The target is a PhiE125 gp8 family phage protein from Sphingobium.

Target sequence: MVLVLVREEAGVLGASLDELKEYLRIGGSGEDGLLERLLRSATALCEQFVGQWLILGEARATVLADGGWQRLSARPVAAILGVEAVAPDGEAVALAADAYAIDIDAAGDRWVRGQPLDGRRVLKVRYQAGMAEDADGLPEPIRQGIVRLAAEHFSARESEVATPPAVVGALWRPWRRMRLT

Starting binder sequence: SESEKKYEKLKELFGESFPDFVTAVEQSLFDMPSDKRLVKFVEFVNDNLNKLINGEITVEELIEKTQEFLKQ

Predicted structure:
């Protein structure tokens, strides 16, 4: 059952601050903090739209070692960095590469499979996912879309405040009837 | 595969709220204070998702149980 995805580092940028400032024709640094936040928001929205991480980052997944295939959610997967088997008391043991299996399906999703080891039925998987090492490695249309979206949000700020919290609130609206905490 | 079938069944049972439930579980696992509690939570969630698939509990009951687990 369930694969859990956690990005170790949040707030990646899919376009450079300099690109956004050149687009907006801003020469000073007084707005840099706001512009970076807008780039982070636009990058996150782009990732949600395309269903992929833009910039290489470390992902963590927690999966069952039940002999079944478990899906890794972050894509595209670049590398498996390590796998640990975790005991009920929290003791973890690093697995050698021959102690687990990796596969790729027709849709390009990456899967992991492991067997229980000495009562350890939970795996912690560290892996790397992302399209490019940095924003310069991204396709031009992706970068330009991020810049344009961030610029549109910046312009809206002059008449009202537009921030990542407002966008996050809108994305989470269906969740308001279900709360885990 | 069997894992894919289970995943699709869960999507069907949760409906529109499935992505939000998955996100909440992911965030909770990220915030776990220890590997011991992480393992307990994974086993808890798996057990209750199997009960949901088998019709032994409802989505609402699963959510309530999960929320109660996380308060501890």
């Amino acid at each position: 059952m369930v694969l859990v995805l956690v990005r170790e580092e949040a707030g990646v940028l899919g376009a450079s601050l300099d690109e956004l400032k050149e687009y907006l024709r801003i020469g000073g640094s007084g707005e840099d903090g706001l512009l970076e936040r807008l780039l982070r928001s636009a990058t996150a929205l782009c990732e949600q739209f395309v269903g992929q991480w833009l910039i290489l980052g470390e992902a963590r997944a927690t999966v069952l070692a039940d002999g079944g295939w478990q899906r890794l959610s972050a894509r595209p997967v670049a590398a498996i960095l390590g796998v640990e088997a975790v005991a009920p008391d929290g003791e973890a043991v690093a697995l050698a590469a021959d102690a687990y299996a990796i596969d790729i399906d027709a849709a390009g999703d990456r899967w992991v499979r492991g067997q229980p080891l000495d009562g350890r039925r939970v795996l912690k998987v560290r892996y790397q996912a992302g399209m490019a090492e940095d924003a310069d490695g991204l396709p031009e249309p992706i970068r330009q879309g991020i810049v344009r979206l961030a610029a549109e949000h910046f312009s809206a700020r002059e008449s009202e405040v537009a921030t990542p919290p407002a966008v996050v609130g809108a994305l989470w609206r269906p969740w308001r009837r279900m709360r885990l905490t | 595969s069997e894992s894919e079938k289970k995943y699709e069944k869960l999507k069907e049972l949760f409906g529109e709220s499935f992505p939000d439930f998955v996100t909440a579980v992911e965030q909770s696992l990220f915030d776990m204070p220890s590997d011991k509690r992480l393992v307990k939570f994974v086993e808890f969630v798996n057990d209750n998702l199997n009960k949901l698939i088998n019709g032994e509990i409802t989505v609402e009951e699963l959510i309530e149980k999960t929320q109660e687990f996380l308060k501890q």

The structures and binding effects we discuss are all computed predictions, and experiments might tell a different story.

## Variant 1: N46W

We begin with N46W, in the binder's third helix, and predicted binding is reduced. A small amide becomes a bulky aromatic ring, but neither version has a reliable placement on the target, so contacts cannot tell us why. The starting design remains the parent, the best design so far and the one we mutate next.

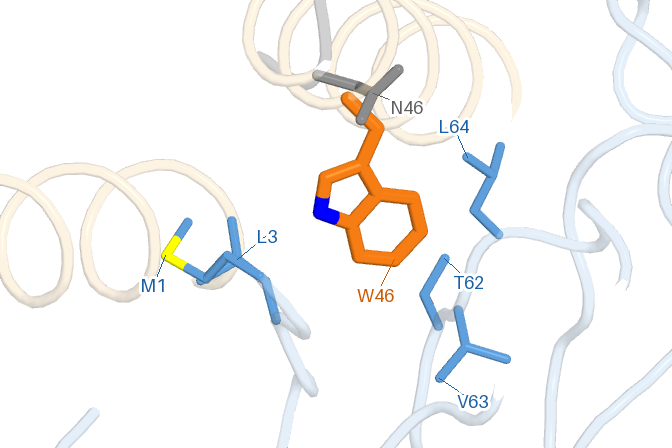
Binder mutation N46W, with the old side chain in gray, the new one in orange, and target residues M1, L3, T62, V63 and L64 in blue. Throughout, dashed lines are the polar contacts of just the one model drawn; the text counts only contacts that most of the models share.

## Variant 2: Y7M+V39A+E43A

Y7M+V39A+E43A also reduces predicted binding. Helix 1 loses an aromatic ring, while helix 3 loses a branched hydrophobic group and a charge. We cannot separate their effects.

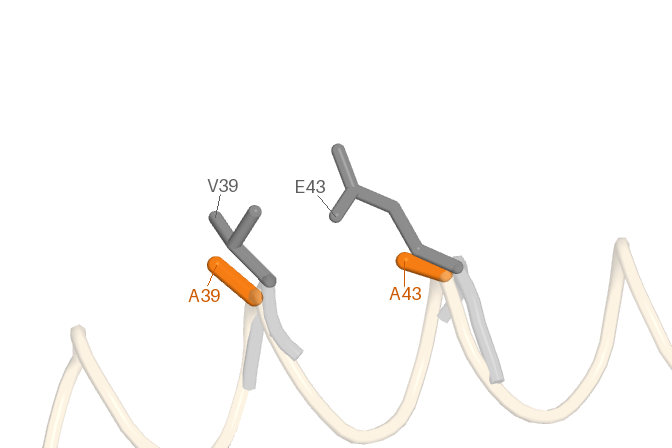
Binder mutations V39A and E43A, with the old binder laid onto the new pose.

## Variant 3: E26A

With E26A, predicted binding is reduced. Alanine generally suits a helix, so the loss may reflect the missing carboxylate on helix 2, though we have no trustworthy pose to check.

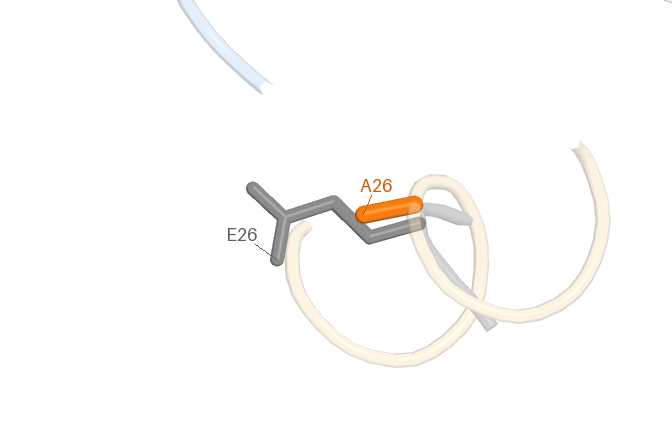
Binder mutation E26A, with the parent superimposed on the variant's pose.

## Variant 4: L49I

L49I leaves predicted binding essentially unchanged. This helix 3 side chain keeps its size and hydrophobic character, and only its branching moves. The placement stays uncertain, and we keep the parent.

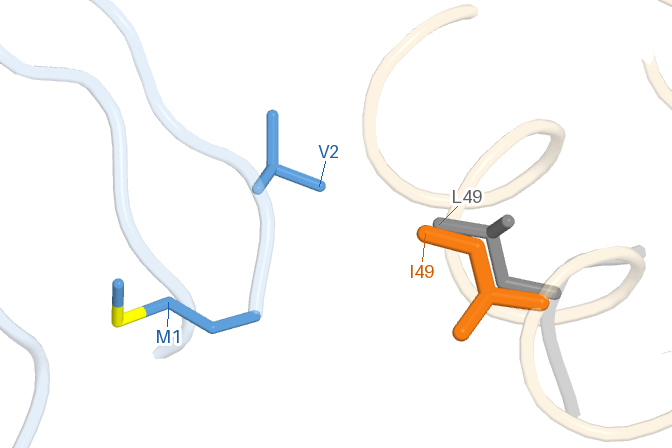
Binder mutation L49I with target M1 and V2.

## Variant 5: V25S

For V25S, in helix 2, predicted binding is reduced. Trading a hydrophobic side chain for a small polar one could loosen the binder's own packing, but that is conjecture.

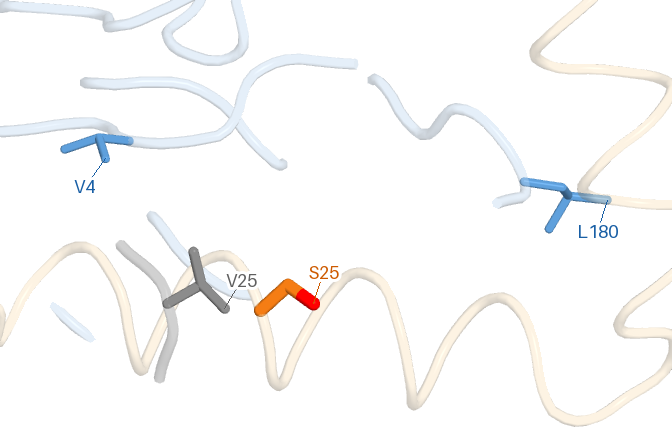
Binder mutation V25S with target V4 and L180.

## Variant 6: K6D+D20E+E43D

The combination K6D+D20E+E43D reduces predicted binding. It reverses a charge in helix 1, lengthens an acidic side chain in helix 2 and shortens another in helix 3. No clear interface emerges to explain the result.

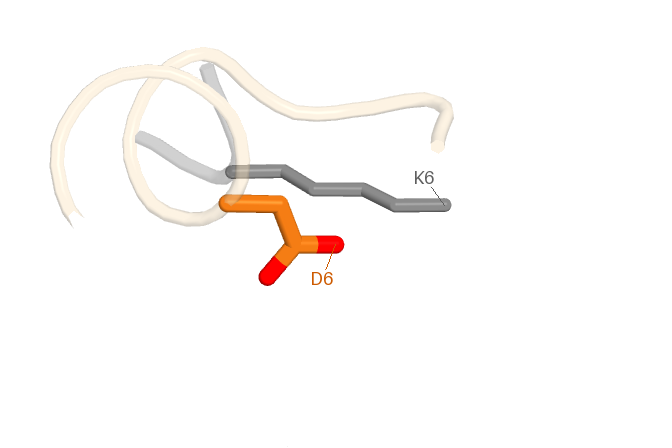
Binder mutation K6D, with the parent overlaid on the new pose.

## Variant 7: Y7W+F21H+L29R

Next comes Y7W+F21H+L29R, and predicted binding is again reduced. The aromatic ring in helix 1 grows, and two hydrophobic residues in helix 2 become polar or charged. Any of the three could be responsible.

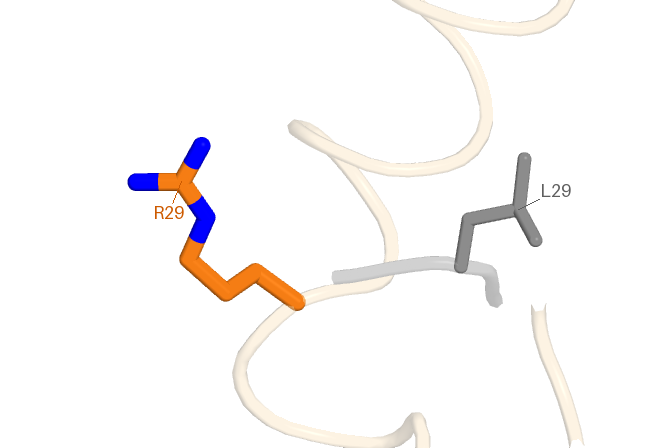
Binder mutation L29R, with the parent aligned to the variant's pose.

## Variant 8: F21D+Q67T

F21D+Q67T gives reduced predicted binding. Helix 2 exchanges a phenyl ring for a charge, and helix 4 receives a beta-branched residue. Both substitutions tend to be unfavorable in helices, so the cost may lie in the fold.

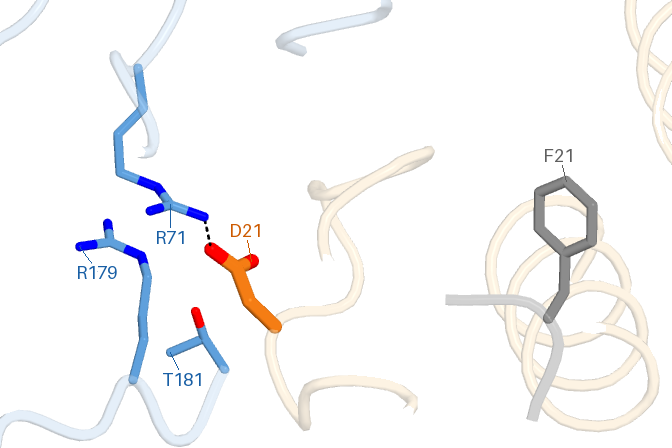
Binder mutation F21D with target R71, R179 and T181, the parent laid onto the new pose.

## Variant 9: D20N+A24G+E26D

With D20N+A24G+E26D, all in helix 2, predicted binding is reduced. One acid is neutralized, another is shortened, and glycine adds backbone flexibility. A less stable helix is plausible, but there are no dependable contacts to interpret.

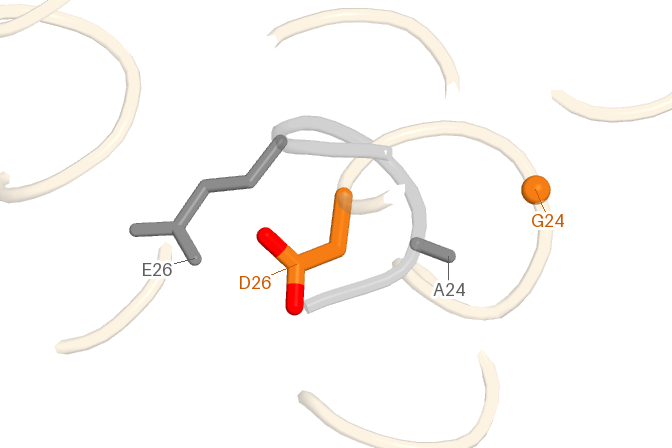
Binder mutations E26D and A24G, with the parent superimposed on the new pose.

## Variant 10: S3G+E26D+D35T

S3G+E26D+D35T reduces predicted binding as well. Helix 1 gains a glycine, the helix 2 acid is shortened, and helix 3 loses a charge. Where the binder sits remains unresolved.

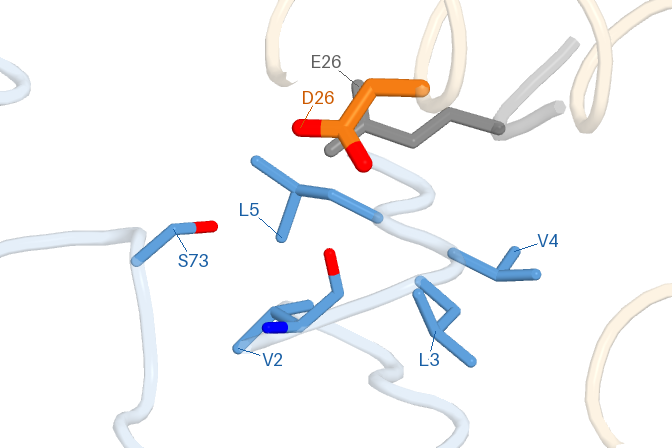
Binder mutation E26D with target V2, L3, V4, L5 and S73.

## Variant 11: E26R

E26R reverses a charge on helix 2, and predicted binding is reduced. Both alanine and arginine now fall short here, which suggests that glutamate itself offers something useful.

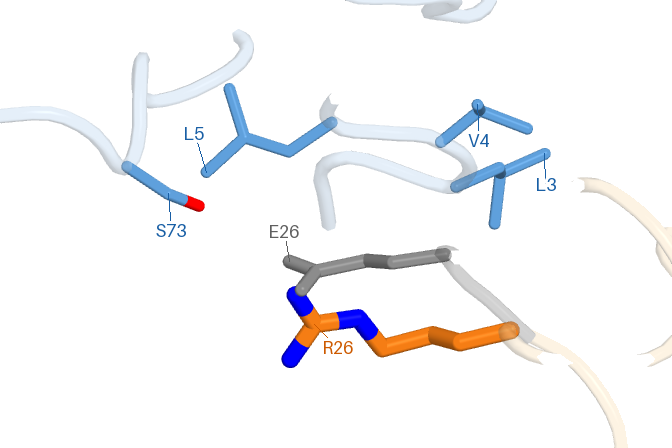
Binder mutation E26R with target L3, V4, L5 and S73.

## Variant 12: D20R

D20R, another charge reversal on helix 2, reduces predicted binding. A short acid becomes a long basic side chain, but without a credible pose the cause is unknown. Our parent is still the starting design.

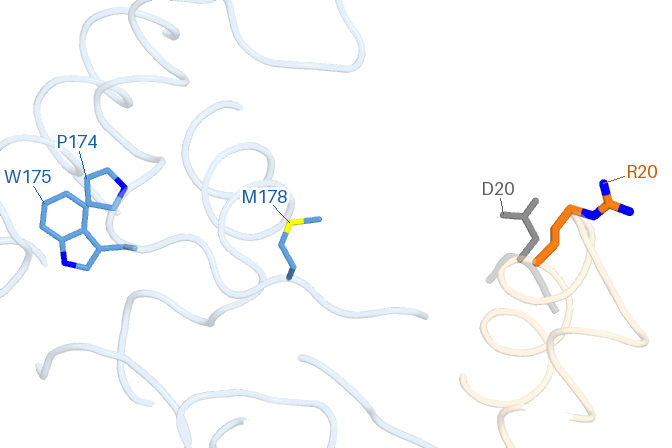
Binder mutation D20R with target P174, W175 and M178.

## Variant 13: D35N+I63L

With D35N+I63L, predicted binding is improved, and we now have a pose reliable enough to read. Binder N35, in helix 3, rests against target V86 and G90. It forms hydrogen bonds to the backbone of that loop glycine and to target K124 on a strand. Binder L63, in helix 4, makes no consistent contact with the target.

An amide can both donate and accept hydrogen bonds, whereas aspartate's carboxylate only accepts. That may suit a site offering both backbone and a lysine, although L63 could contribute through the fold. Both mutations go into the new parent.

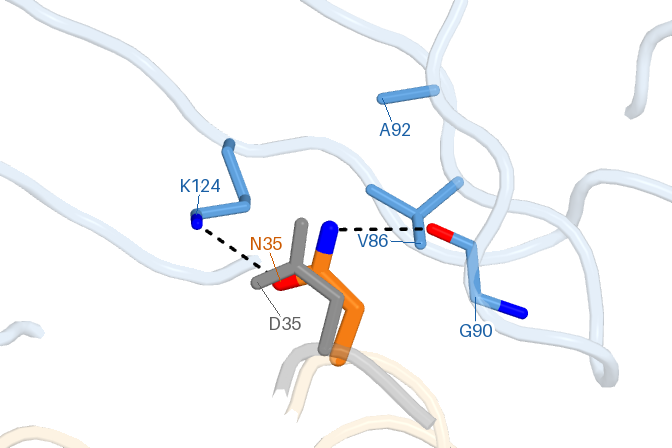
Binder mutation D35N with target V86, G90, A92 and K124.

## Variant 14: K36E+V39A

K36E+V39A greatly reduces predicted binding, and the well-defined pose is lost. In the parent, both helix 3 residues touch the target: binder K36 lies against target D89, and binder V39 nestles among target V86, P88 and V122.

Glutamate would put a negative charge beside an aspartate, and alanine would cover less of the hydrophobic patch. Either could hurt, and we carry neither forward.

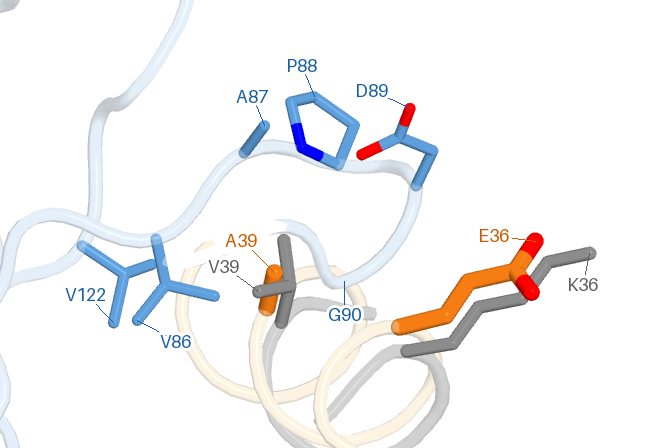
Binder mutations V39A and K36E with target residues including V86, P88, D89 and V122.

## Variant 15: E4K+F30W+L38Q

For E4K+F30W+L38Q, predicted binding is greatly improved. In helix 1 of the parent, E4 touches target W111 but sits near another negative charge, target D105. The new K4 forms a salt bridge with target D103 and lies against target W69 and W111. Lysine seems well matched, with a positive tip for the acids and a hydrocarbon stem for the rings.

In helix 2, binder F30 has no lasting target contact, while the larger W30 reaches target V6 and R60. In helix 3, binder L38 leans on target T62, whereas Q38 hydrogen-bonds to target K124.

The whole pose shifts too. Binder S3 meets target G68, binder V42 meets target T62, binder Y7 moves from target T181 to W111, and binder V39 leaves target P88. We cannot assign the gain to any one mutation, and all three enter the parent.

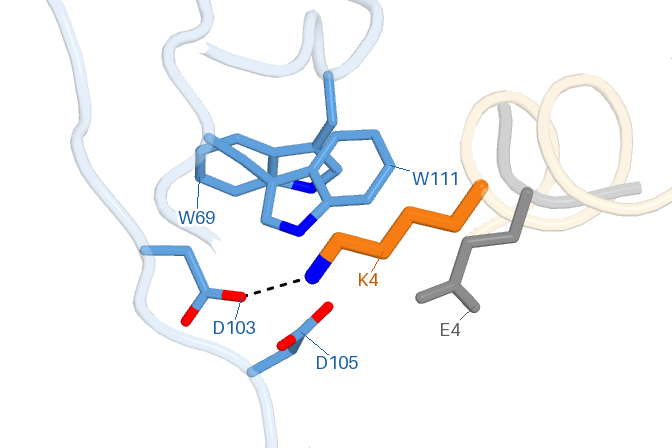
Binder mutation E4K with target W69, D103, D105 and W111.

## Variant 16: N46Y

N46Y improves predicted binding. Binder N46, in helix 3, touches only target L64. Tyrosine keeps that contact, extends to target V63 and Q70, and hydrogen-bonds to Q70. Nearby, binder V42 also picks up target V63.

A ring with a polar tip probably suits this mix of hydrophobic and polar neighbors. Recall that tryptophan here reduces predicted binding in the starting design. The difference may lie in tyrosine's shape and hydroxyl, or in having an established interface to extend. Y46 joins the parent.

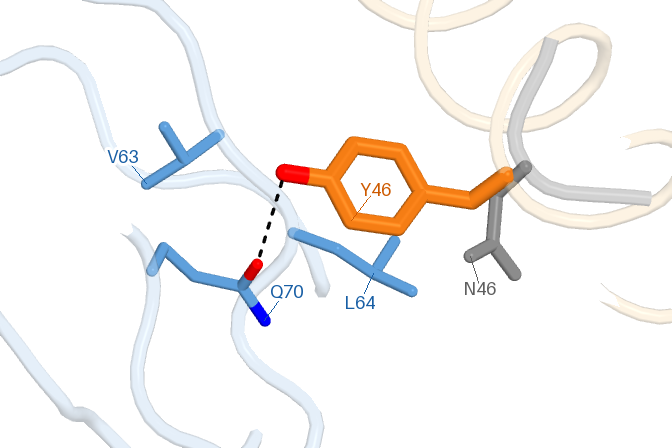
Binder mutation N46Y with target V63, L64 and Q70.

## Variant 17: E26A

We return to E26A, now on the current parent, and predicted binding is reduced. Binder E26 hydrogen-bonds to target S73, in a loop. Alanine cannot make that bond and instead touches target V4 and L5, while binder K4 loses its contact with target W69.

The new packing apparently fails to repay those losses. A need for a hydrogen-bond acceptor would also fit the earlier alanine and arginine results. We keep E26.

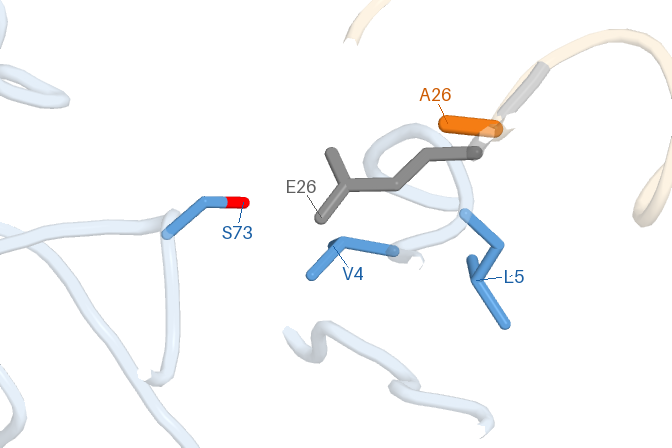
Binder mutation E26A with target V4, L5 and S73.

## Variant 18: T23S+W30S+Y46N

With T23S+W30S+Y46N, predicted binding is reduced. Binder position 23, in helix 2, only grazes the target, at V2 before and M1 after. The aromatic positions change more. The parent's W30 spreads across target V6, R7, E8 and R60, while serine holds no persistent contact. Binder N46 retains target L64 but gives up V63 and Q70, and binder V42 also loses target V63.

Removing the two rings is the likely cause, though their shares cannot be separated. The parent stands.

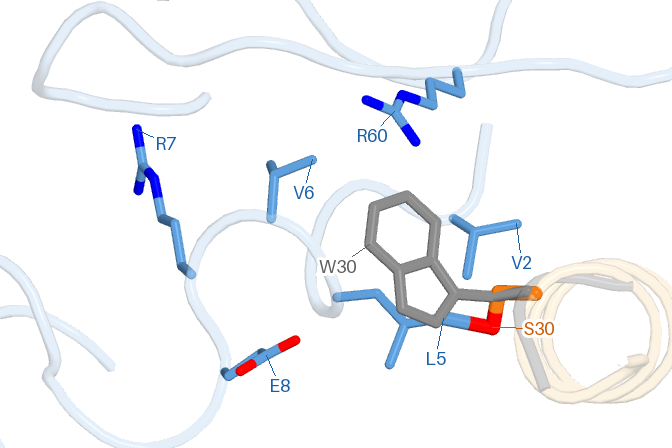
Binder mutation W30S with target residues including V6, R7, E8 and R60.

## The resulting design

The best design overall is variant 16, which carries E4K+F30W+D35N+L38Q+N46Y+I63L. Its predicted binding is greatly improved over the start, and its interface is modelled with confidence.

Final binder sequence: SESKKKYEKLKELFGESFPDFVTAVEQSLWDMPSNKRQVKFVEFVYDNLNKLINGEITVEELLEKTQEFLKQ

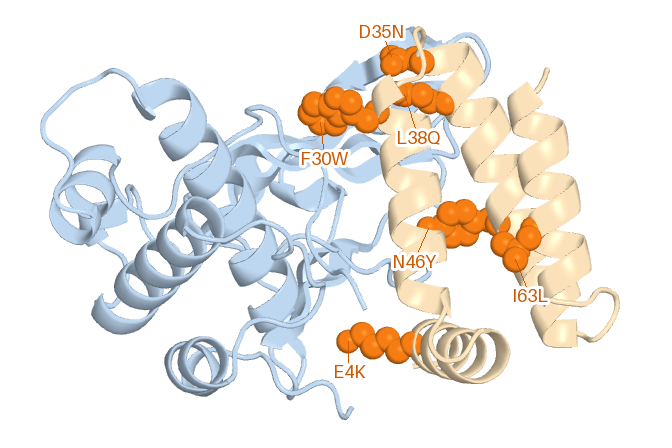
The final complex, with the target in pale blue, the binder in pale orange, and side chains that differ from the start as orange spheres.

So what does this target want? Along binder helix 3, the predictions favor amides at 35 and 38 to hydrogen-bond with target K124, valines at 39 and 42 against the target's strands, and tyrosine at 46 reaching target V63, L64 and Q70. Charges are complementary here, with binder K36 beside target D89 and binder E43 in a salt bridge with target R121.

On helix 1, they favor lysine at 4, next to target D103, W69 and W111. Binder S3 supports it by hydrogen-bonding to the backbone of target W69, and binder Y7 lies against target R71 and W111. On helix 2, they favor glutamate at 26 for target S73, leucine at 29 against target T62, and a broad aromatic at 30 for the surface around target V6 and R60.

Of these preferences, only E26 and Y46 are isolated by single mutations; the rest are inferred from contacts and combined changes. With that caution, the predictions argue against placing acids near target D89 or D105, shrinking the side chains at binder positions 30, 39 and 46, or trading the hydrogen bond at binder position 26 for a small hydrophobic contact.